# Tuning a minibinder for a Rhizophagus HTH myb-type domain-containing protein

The target is an HTH myb-type domain-containing protein from Rhizophagus.

Target sequence: MSKVTKEPLFTKEADKSIIDCMVNQGYETLYPNNHFAEIEKVIPEYKAKRIRQRWVDKLKPGLNRDRLSKEEKEFVVQWIKKNLGPNDEIKWKDLISDMEEEFHTLRPDNIPKNYWYTLQRKLLSKISHNEELTPLQILSLLSPNPQLTG

Starting binder: MSRRERRRRRIRRLARELDRDFDEMAAYDDDEEYDYYYYNDDEEAFDGLTFAEMNRLFFQLLRLALNA

Computed backbone of the complex, before any changes:
Amino acid sequence: MSKVTKEPLFTKEADKSIIDCMVNQGYETLYPNNHFAEIEKVIPEYKAKRIRQRWVDKLKPGLNRDRLSKEEKEFVVQWIKKNLGPNDEIKWKDLISDMEEEFHTLRPDNIPKNYWYTLQRKLLSKISHNEELTPLQILSLLSPNPQLTG
Amino acid sequence: MSRRERRRRRIRRLARELDRDFDEMAAYDDDEEYDYYYYNDDEEAFDGLTFAEMNRLFFQLLRLALNA
Repeated sequence: MSKVTKEPLFTKEADKSIIDCMVNQGYETLYPNNHFAEIEKVIPEYKAKRIRQRWVDKLKPGLNRDRLSKEEKEFVVQWIKKNLGPNDEIKWKDLISDMEEEFHTLRPDNIPKNYWYTLQRKLLSKISHNEELTPLQILSLLSPNPQLTG
Repeated sequence: MSRRERRRRRIRRLARELDRDFDEMAAYDDDEEYDYYYYNDDEEAFDGLTFAEMNRLFFQLLRLALNA
């Protein structure tokens, strides 16, 4: 039976290697369709998918990873209310683009997304507590009643 | 009041409260750490729901509030 091991957390050395490949060695130009797979060859402890995730969320130059301002939090909420699609999907790329236009800063996707999910948990926890209902019971309450009454 | 009418009133109240609380919490500047965790849609988010299920529940309530 083979040993199951988790992929390791990214070290400062691994982060430096990713940045060096992308920024200093120009991997995006050299390998336009597979640069993260090529970086995996340099740091084989990490899969290309994980390397890509690390780059876009944390390492990419110009990312603003500071806490969201009050104004940004309000913008995220109002944007979602206005742009709620028919499939209840949030188009995070569109939100990030509109935030860049409004606040002149580039946000990684995970920061407004994590704020949104934290906010959802807080709000649903409050409803669940006040109504003494589980989230599944609240979902059941929202289901249409097939009986018609006068 | 009929059972159906009580249910409708309860749903409308929940939707209004959610919309009000949503705006209030967005305006409130708290220091909670929310930017250090990556969430997958199939992970548990809250009380037995996945993130996808929590999102669906929330949007159902929010749509009712916006359409009211």

All structures and outcomes here are computed predictions, and none has been tested experimentally.

## 1. What does serine do at position 35?

The first swap is aspartate 35 to serine, in the binder's long loop, where Asp35 grazes the target's Asn114. It is predicted to be neutral, so the starting design remains the parent for the next step. Ser35 makes a backbone hydrogen bond to Asn114, with no apparent payoff.

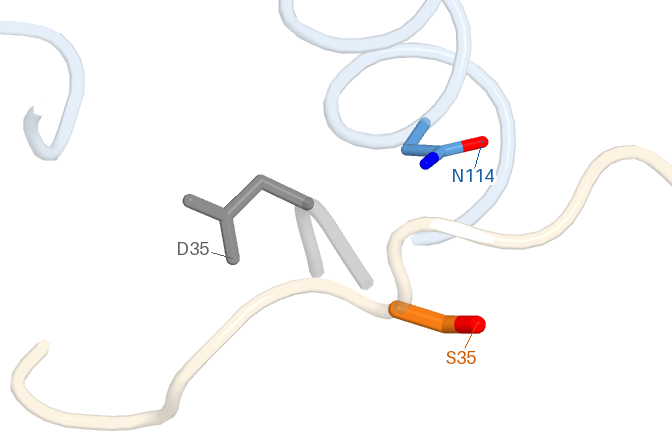
Aspartate 35 to serine near Asn114, with the old binder overlaid on the new pose, the old side chain gray, the new one orange and the target blue. The close-ups each come from a single predicted structure, whose polar contacts are dashed; the text goes by what most predictions agree on, which may be fewer bonds.

## 2. How does methionine compare with arginine at position 7?

In the binder's first helix, Arg7 rests against target Leu141 and hydrogen-bonds to the backbone of Leu141 and Ser143. Changing arginine 7 to methionine is predicted to be deleterious, and the swap is dropped. Met7 still meets Leu141, but its side chain cannot donate hydrogen bonds, which may account for the decline.

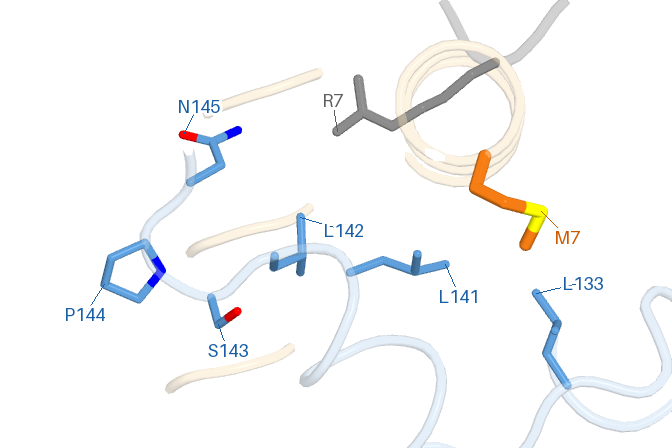
Arginine 7 to methionine, with target Leu141, Leu142 and Ser143.

## 3. What happens when position 51 gains a hydroxyl?

Phe51, in the binder's second helix, lies against target Tyr117. Swapping phenylalanine 51 to tyrosine is predicted to be neutral, and the parent stands. Tyr51 keeps that contact and hydrogen-bonds to target Arg121. Possibly offsetting this, binder Arg7 loses its hydrogen bonds and binder Arg13 its salt bridge to target Glu131.

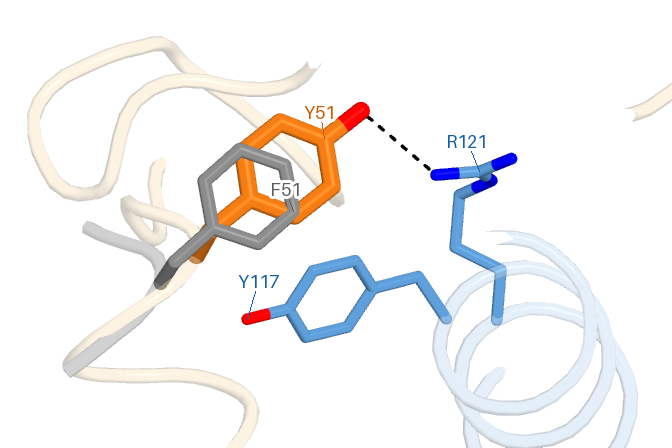
Phenylalanine 51 to tyrosine, with target Tyr117 and Arg121.

## 4. Does the length of the acid at position 35 matter?

This step changes aspartate 35 to glutamate, lengthening the loop residue that skims target Asn114. The predicted effect is neutral, and Asp35 stays. Like serine, glutamate forms a backbone hydrogen bond to Asn114, which suggests that the side chain here matters little.

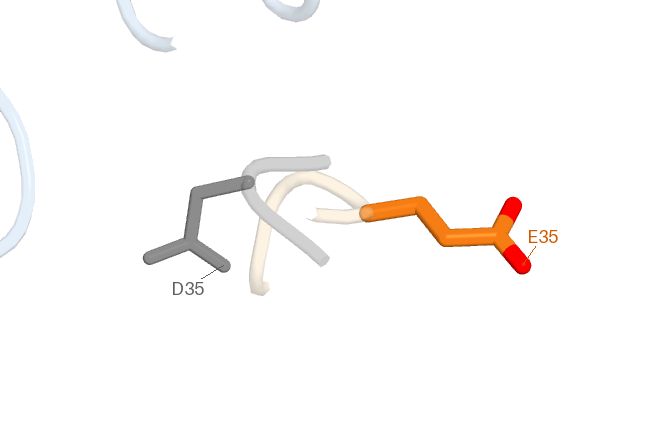
Aspartate 35 to glutamate, with the old binder overlaid on the new pose and no target residue near enough to draw.

## 5. Leucine or isoleucine at position 14?

Next comes leucine 14 to isoleucine, in the first helix, where Leu14 leans on target Glu131. The variant is expected to be a stronger binder and becomes the parent. Ile14 retains Glu131 and also reaches target Ile127, while binder Leu61 picks up target Ile138. Branching closer to the backbone probably lets isoleucine fit this hydrophobic patch more snugly.

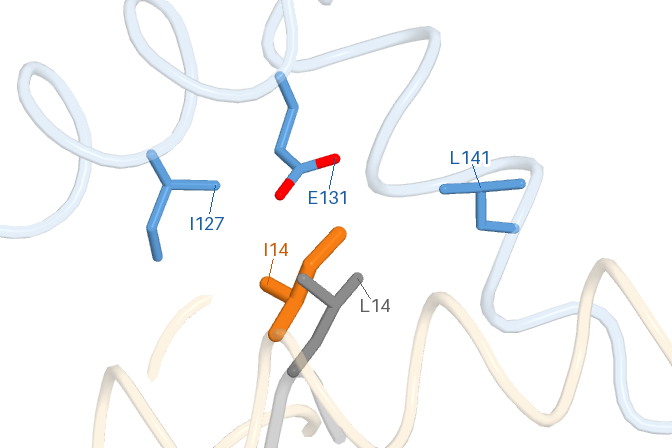
Leucine 14 to isoleucine, with target Ile127, Glu131 and Leu141.

## 6. What does a ring do at position 64?

Leu64, late in the second helix, only brushes target Leu142. With leucine 64 changed to phenylalanine, the design is expected to be a weaker binder and is set aside. Phe64 finds no lasting contact with the target, but losing so faint a touch hardly explains the result.

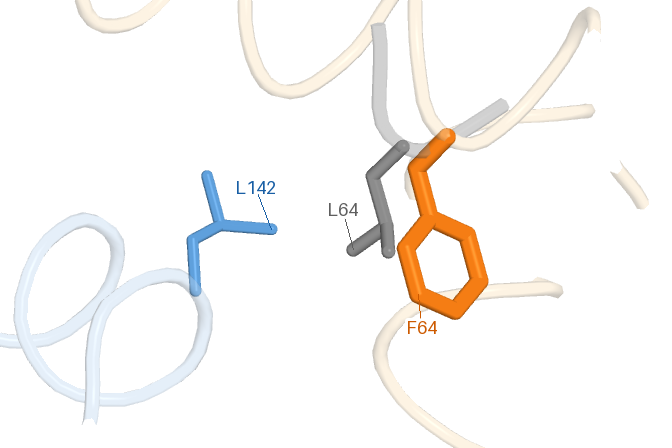
Leucine 64 to phenylalanine, with target Leu142.

## 7. How does phenylalanine fare at position 18?

In the first helix, Leu18 nestles against target Leu123 and Ile127. Changing leucine 18 to phenylalanine is predicted to be neutral, so leucine stays. The ring touches the same residues, while contacts elsewhere come and go. This patch seems to tolerate extra bulk without rewarding it.

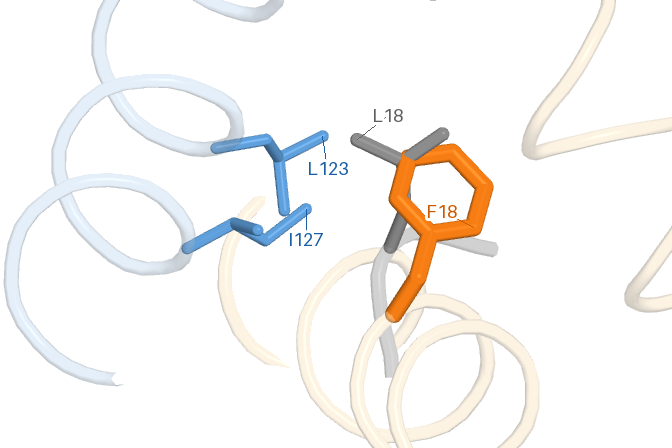
Leucine 18 to phenylalanine, with target Leu123 and Ile127.

## 8. Charged or aromatic at position 4?

Near the start of the first helix, Arg4 sits against target Pro146. The swap of arginine 4 to phenylalanine comes out neutral in the prediction and is not kept. Aromatic rings often stack well on prolines, but Phe4 only skims target Pro144 and Pro146, probably too loosely to count.

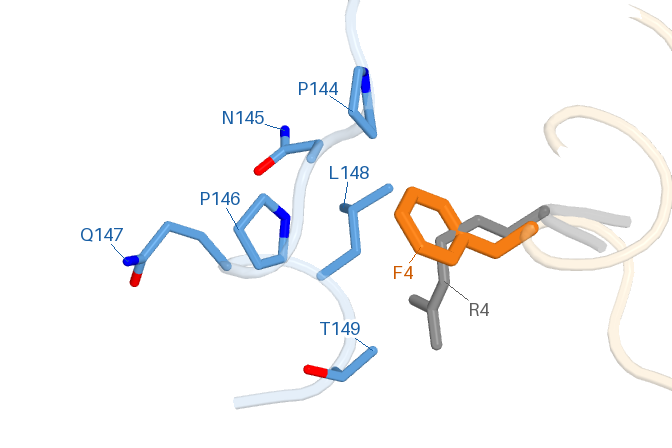
Arginine 4 to phenylalanine, with the target stretch from Pro144 to Thr149.

## 9. Does the methyl group at position 27 matter?

Ala27, at the end of the first helix, has no consistent partner on the target. Trimming alanine 27 to glycine is predicted to be neutral, leaving the parent unchanged. Gly27 comes just within reach of target Lys70 and Glu74, and binder Asp29 and Asp30 engage target Arg67. Glycine tends to loosen helices, which might cancel those gains.

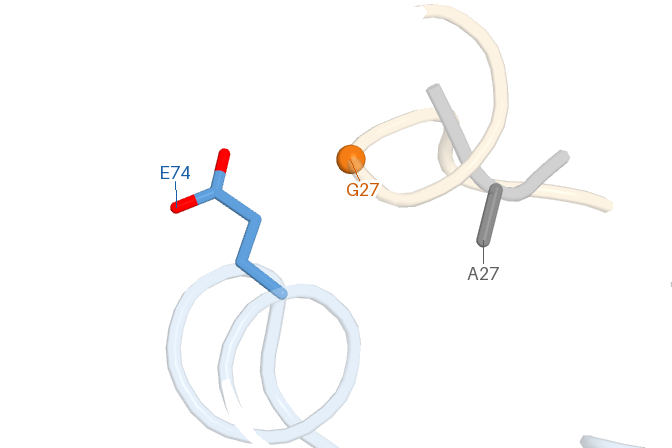
Alanine 27 to glycine near target Glu74, with the old binder overlaid on the new pose.

## 10. What if position 32 loses its charge?

In the current parent, loop residue Glu32 makes only glancing contact with target Arg67. Changing glutamate 32 to glutamine is predicted to be neutral and is not carried forward. Gln32 brushes target Thr118 instead, so one marginal contact appears to replace another.

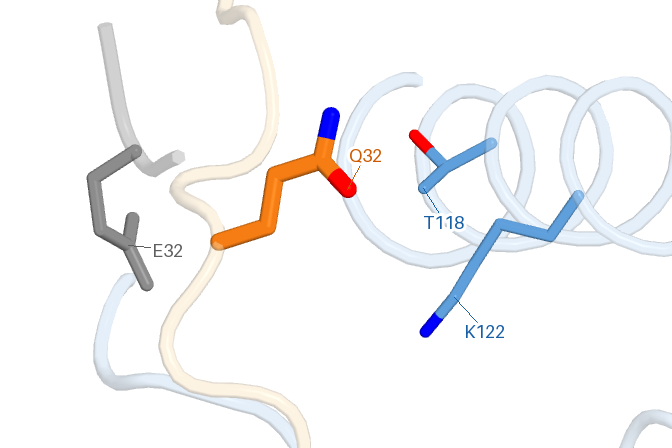
Glutamate 32 to glutamine near target Thr118 and Lys122, with the old binder overlaid on the new pose.

## 11. What does glycine do at position 29?

This step takes aspartate 29 to glycine, removing a loop side chain that lightly touches target Lys73. Predicted binding is essentially unchanged, and Asp29 stays. Gly29 has no stable contact, but binder Glu32 and Tyr34 gain hydrogen bonds to target Arg67 and Leu68, respectively. The loop may simply settle another way.

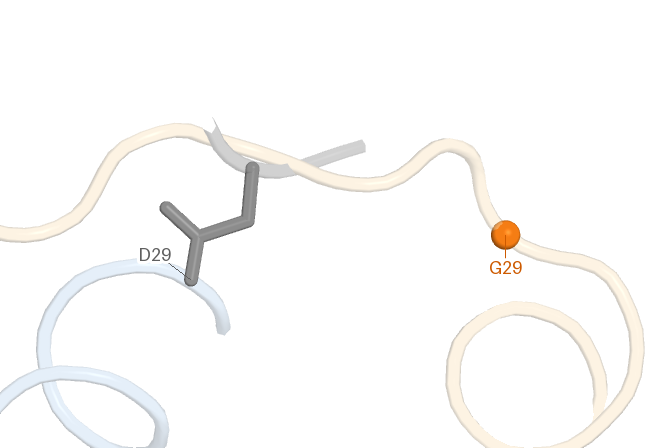
Aspartate 29 to glycine, with the old binder overlaid on the new pose and no target residue near enough to draw.

## 12. What follows a charge reversal at position 56?

Arg56, in the second helix, sits at the fringe of target Asp88. Swapping arginine 56 to glutamate is predicted to be neutral, and the parent holds. Glu56 makes no persistent contact, and binder Asn55 loses a hydrogen bond to the Asp88 backbone. The original charge pairing was probably too distant to contribute much.

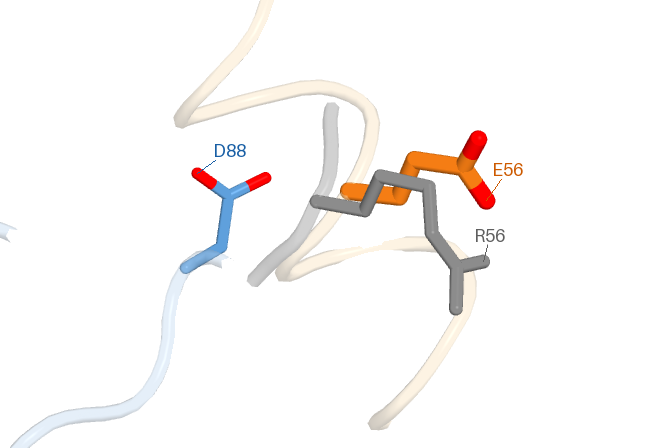
Arginine 56 to glutamate, with target Asp88.

## 13. Aromatic or aliphatic at position 22?

Phe22, in the first helix, is surrounded by target Val77, Lys81, Trp116, Leu119 and Leu123. With phenylalanine 22 changed to leucine, the design is expected to be a much stronger binder, and it becomes the parent.

Leu22 gives up Lys81 but keeps all the hydrophobic partners. In the binder's loop, Asp29 gains a salt bridge and Asp30 a backbone hydrogen bond to target Arg67, and Ala45 gains a backbone hydrogen bond to target Arg121. The smaller side chain likely fits the pocket with less crowding. The loop contacts alone are a poor explanation, since they also appear in neutral steps 7 and 9.

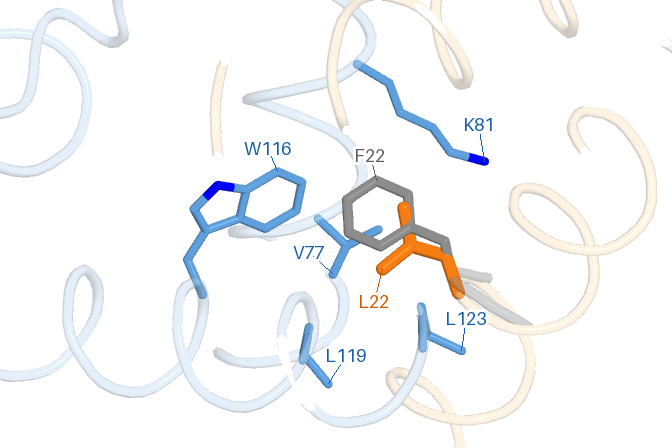
Phenylalanine 22 to leucine, with target Val77, Lys81, Trp116, Leu119 and Leu123.

## 14. How does tryptophan fare at position 66?

Near the end of the second helix, Leu66 lies along target Lys81. Enlarging leucine 66 to tryptophan is predicted to be neutral, so Leu66 remains. Trp66 covers target Leu84 as well, but losses elsewhere, including binder Asp29's salt bridge to target Arg67, may balance the added surface.

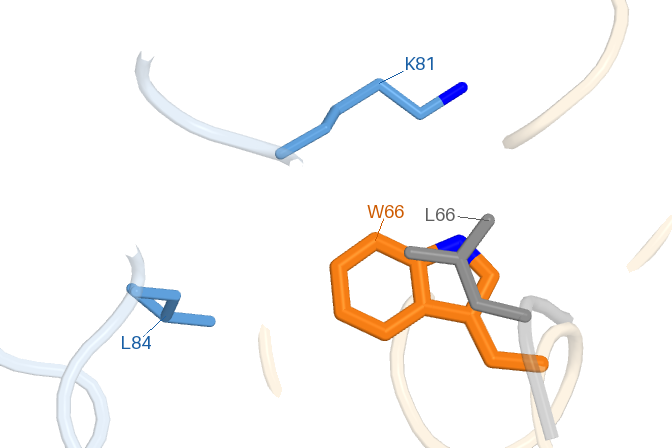
Leucine 66 to tryptophan, with target Lys81 and Leu84.

## 15. Leucine or phenylalanine at position 57?

From the second helix, Leu57 tucks among target Leu124, Pro135, Ile138 and Leu139. Changing leucine 57 to phenylalanine is predicted to be deleterious, and the parent is retained. Phe57 trades Pro135 for target Ile127 and Leu142. Meanwhile binder Ile11, Leu18 and Leu22 lose touch with target Leu142, Ile127 and Val77, respectively. The ring seems to compete with the first helix for space.

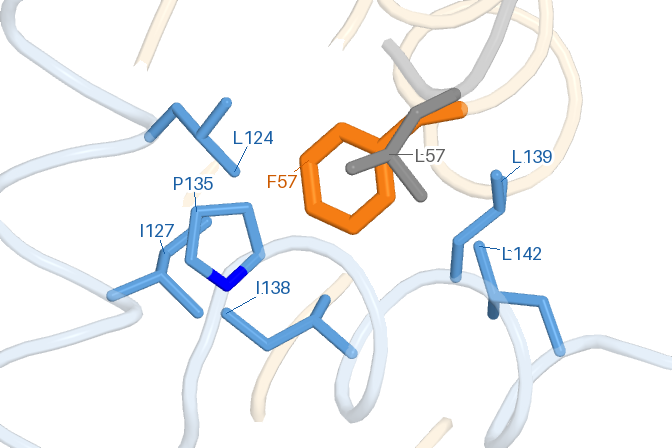
Leucine 57 to phenylalanine, with target Leu124, Ile127, Pro135, Ile138, Leu139 and Leu142.

## 16. What does phenylalanine at position 4 do in this parent?

The swap of arginine 4 to phenylalanine returns, now in a parent whose Arg4 has no regular contact with the target. It is again predicted to be neutral and is left out. Phe4 finds no partner either, suggesting that this position lies outside the main interface.

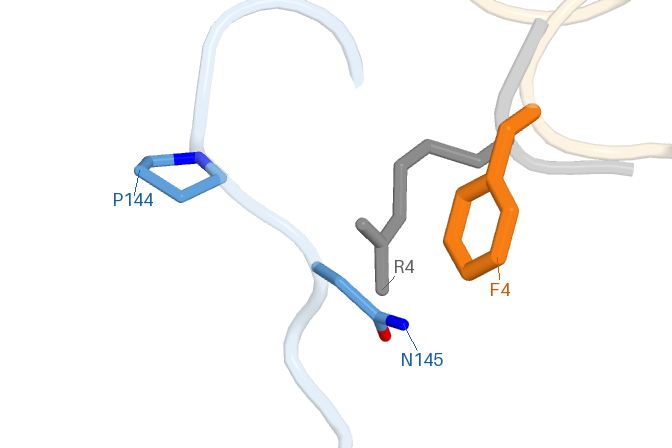
Arginine 4 to phenylalanine, with target Pro144 and Asn145.

## What does this target want from a binder?

The best design carries leucine 14 to isoleucine and phenylalanine 22 to leucine. It is expected to be a much stronger binder than the starting design, and its interface is modelled with confidence.

Final binder: MSRRERRRRRIRRIARELDRDLDEMAAYDDDEEYDYYYYNDDEEAFDGLTFAEMNRLFFQLLRLALNA

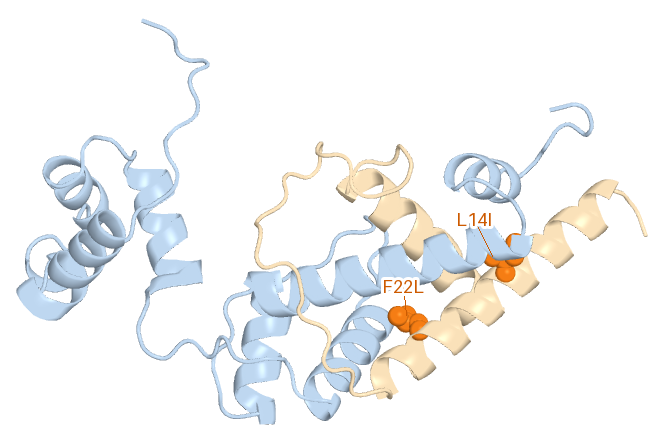
The final complex, with the target pale blue, the binder pale orange and the side chains that differ from the start as orange spheres.

The predictions favor medium-sized aliphatic side chains at key hydrophobic sites: binder Leu22 against target Val77, Trp116, Leu119 and Leu123; Ile14 against target Ile127; and Leu57 against target Leu124, Pro135, Ile138 and Leu139. Binder Met25, Met54, Phe58 and Leu61 complete this core in the model, though they were never varied.

Polar contacts, also untested, surround the core. Binder Arg10 and Arg13 pair with target Glu131, Asp19 and Asp23 with target Lys81, and Arg63 with target Asp88, while binder Asn55 hydrogen-bonds to target Trp116 and Gln120. The acidic loop faces target Arg67, Lys73 and Lys122, yet the swaps tried at binder positions 29, 32 and 35 make little predicted difference.

The predictions argue against phenylalanine at binder positions 22, 57 and 64. They also prefer arginine to methionine at position 7, although Arg7 keeps only its packing against target Leu141 in the final model. Overall, they favor a close fit over added bulk.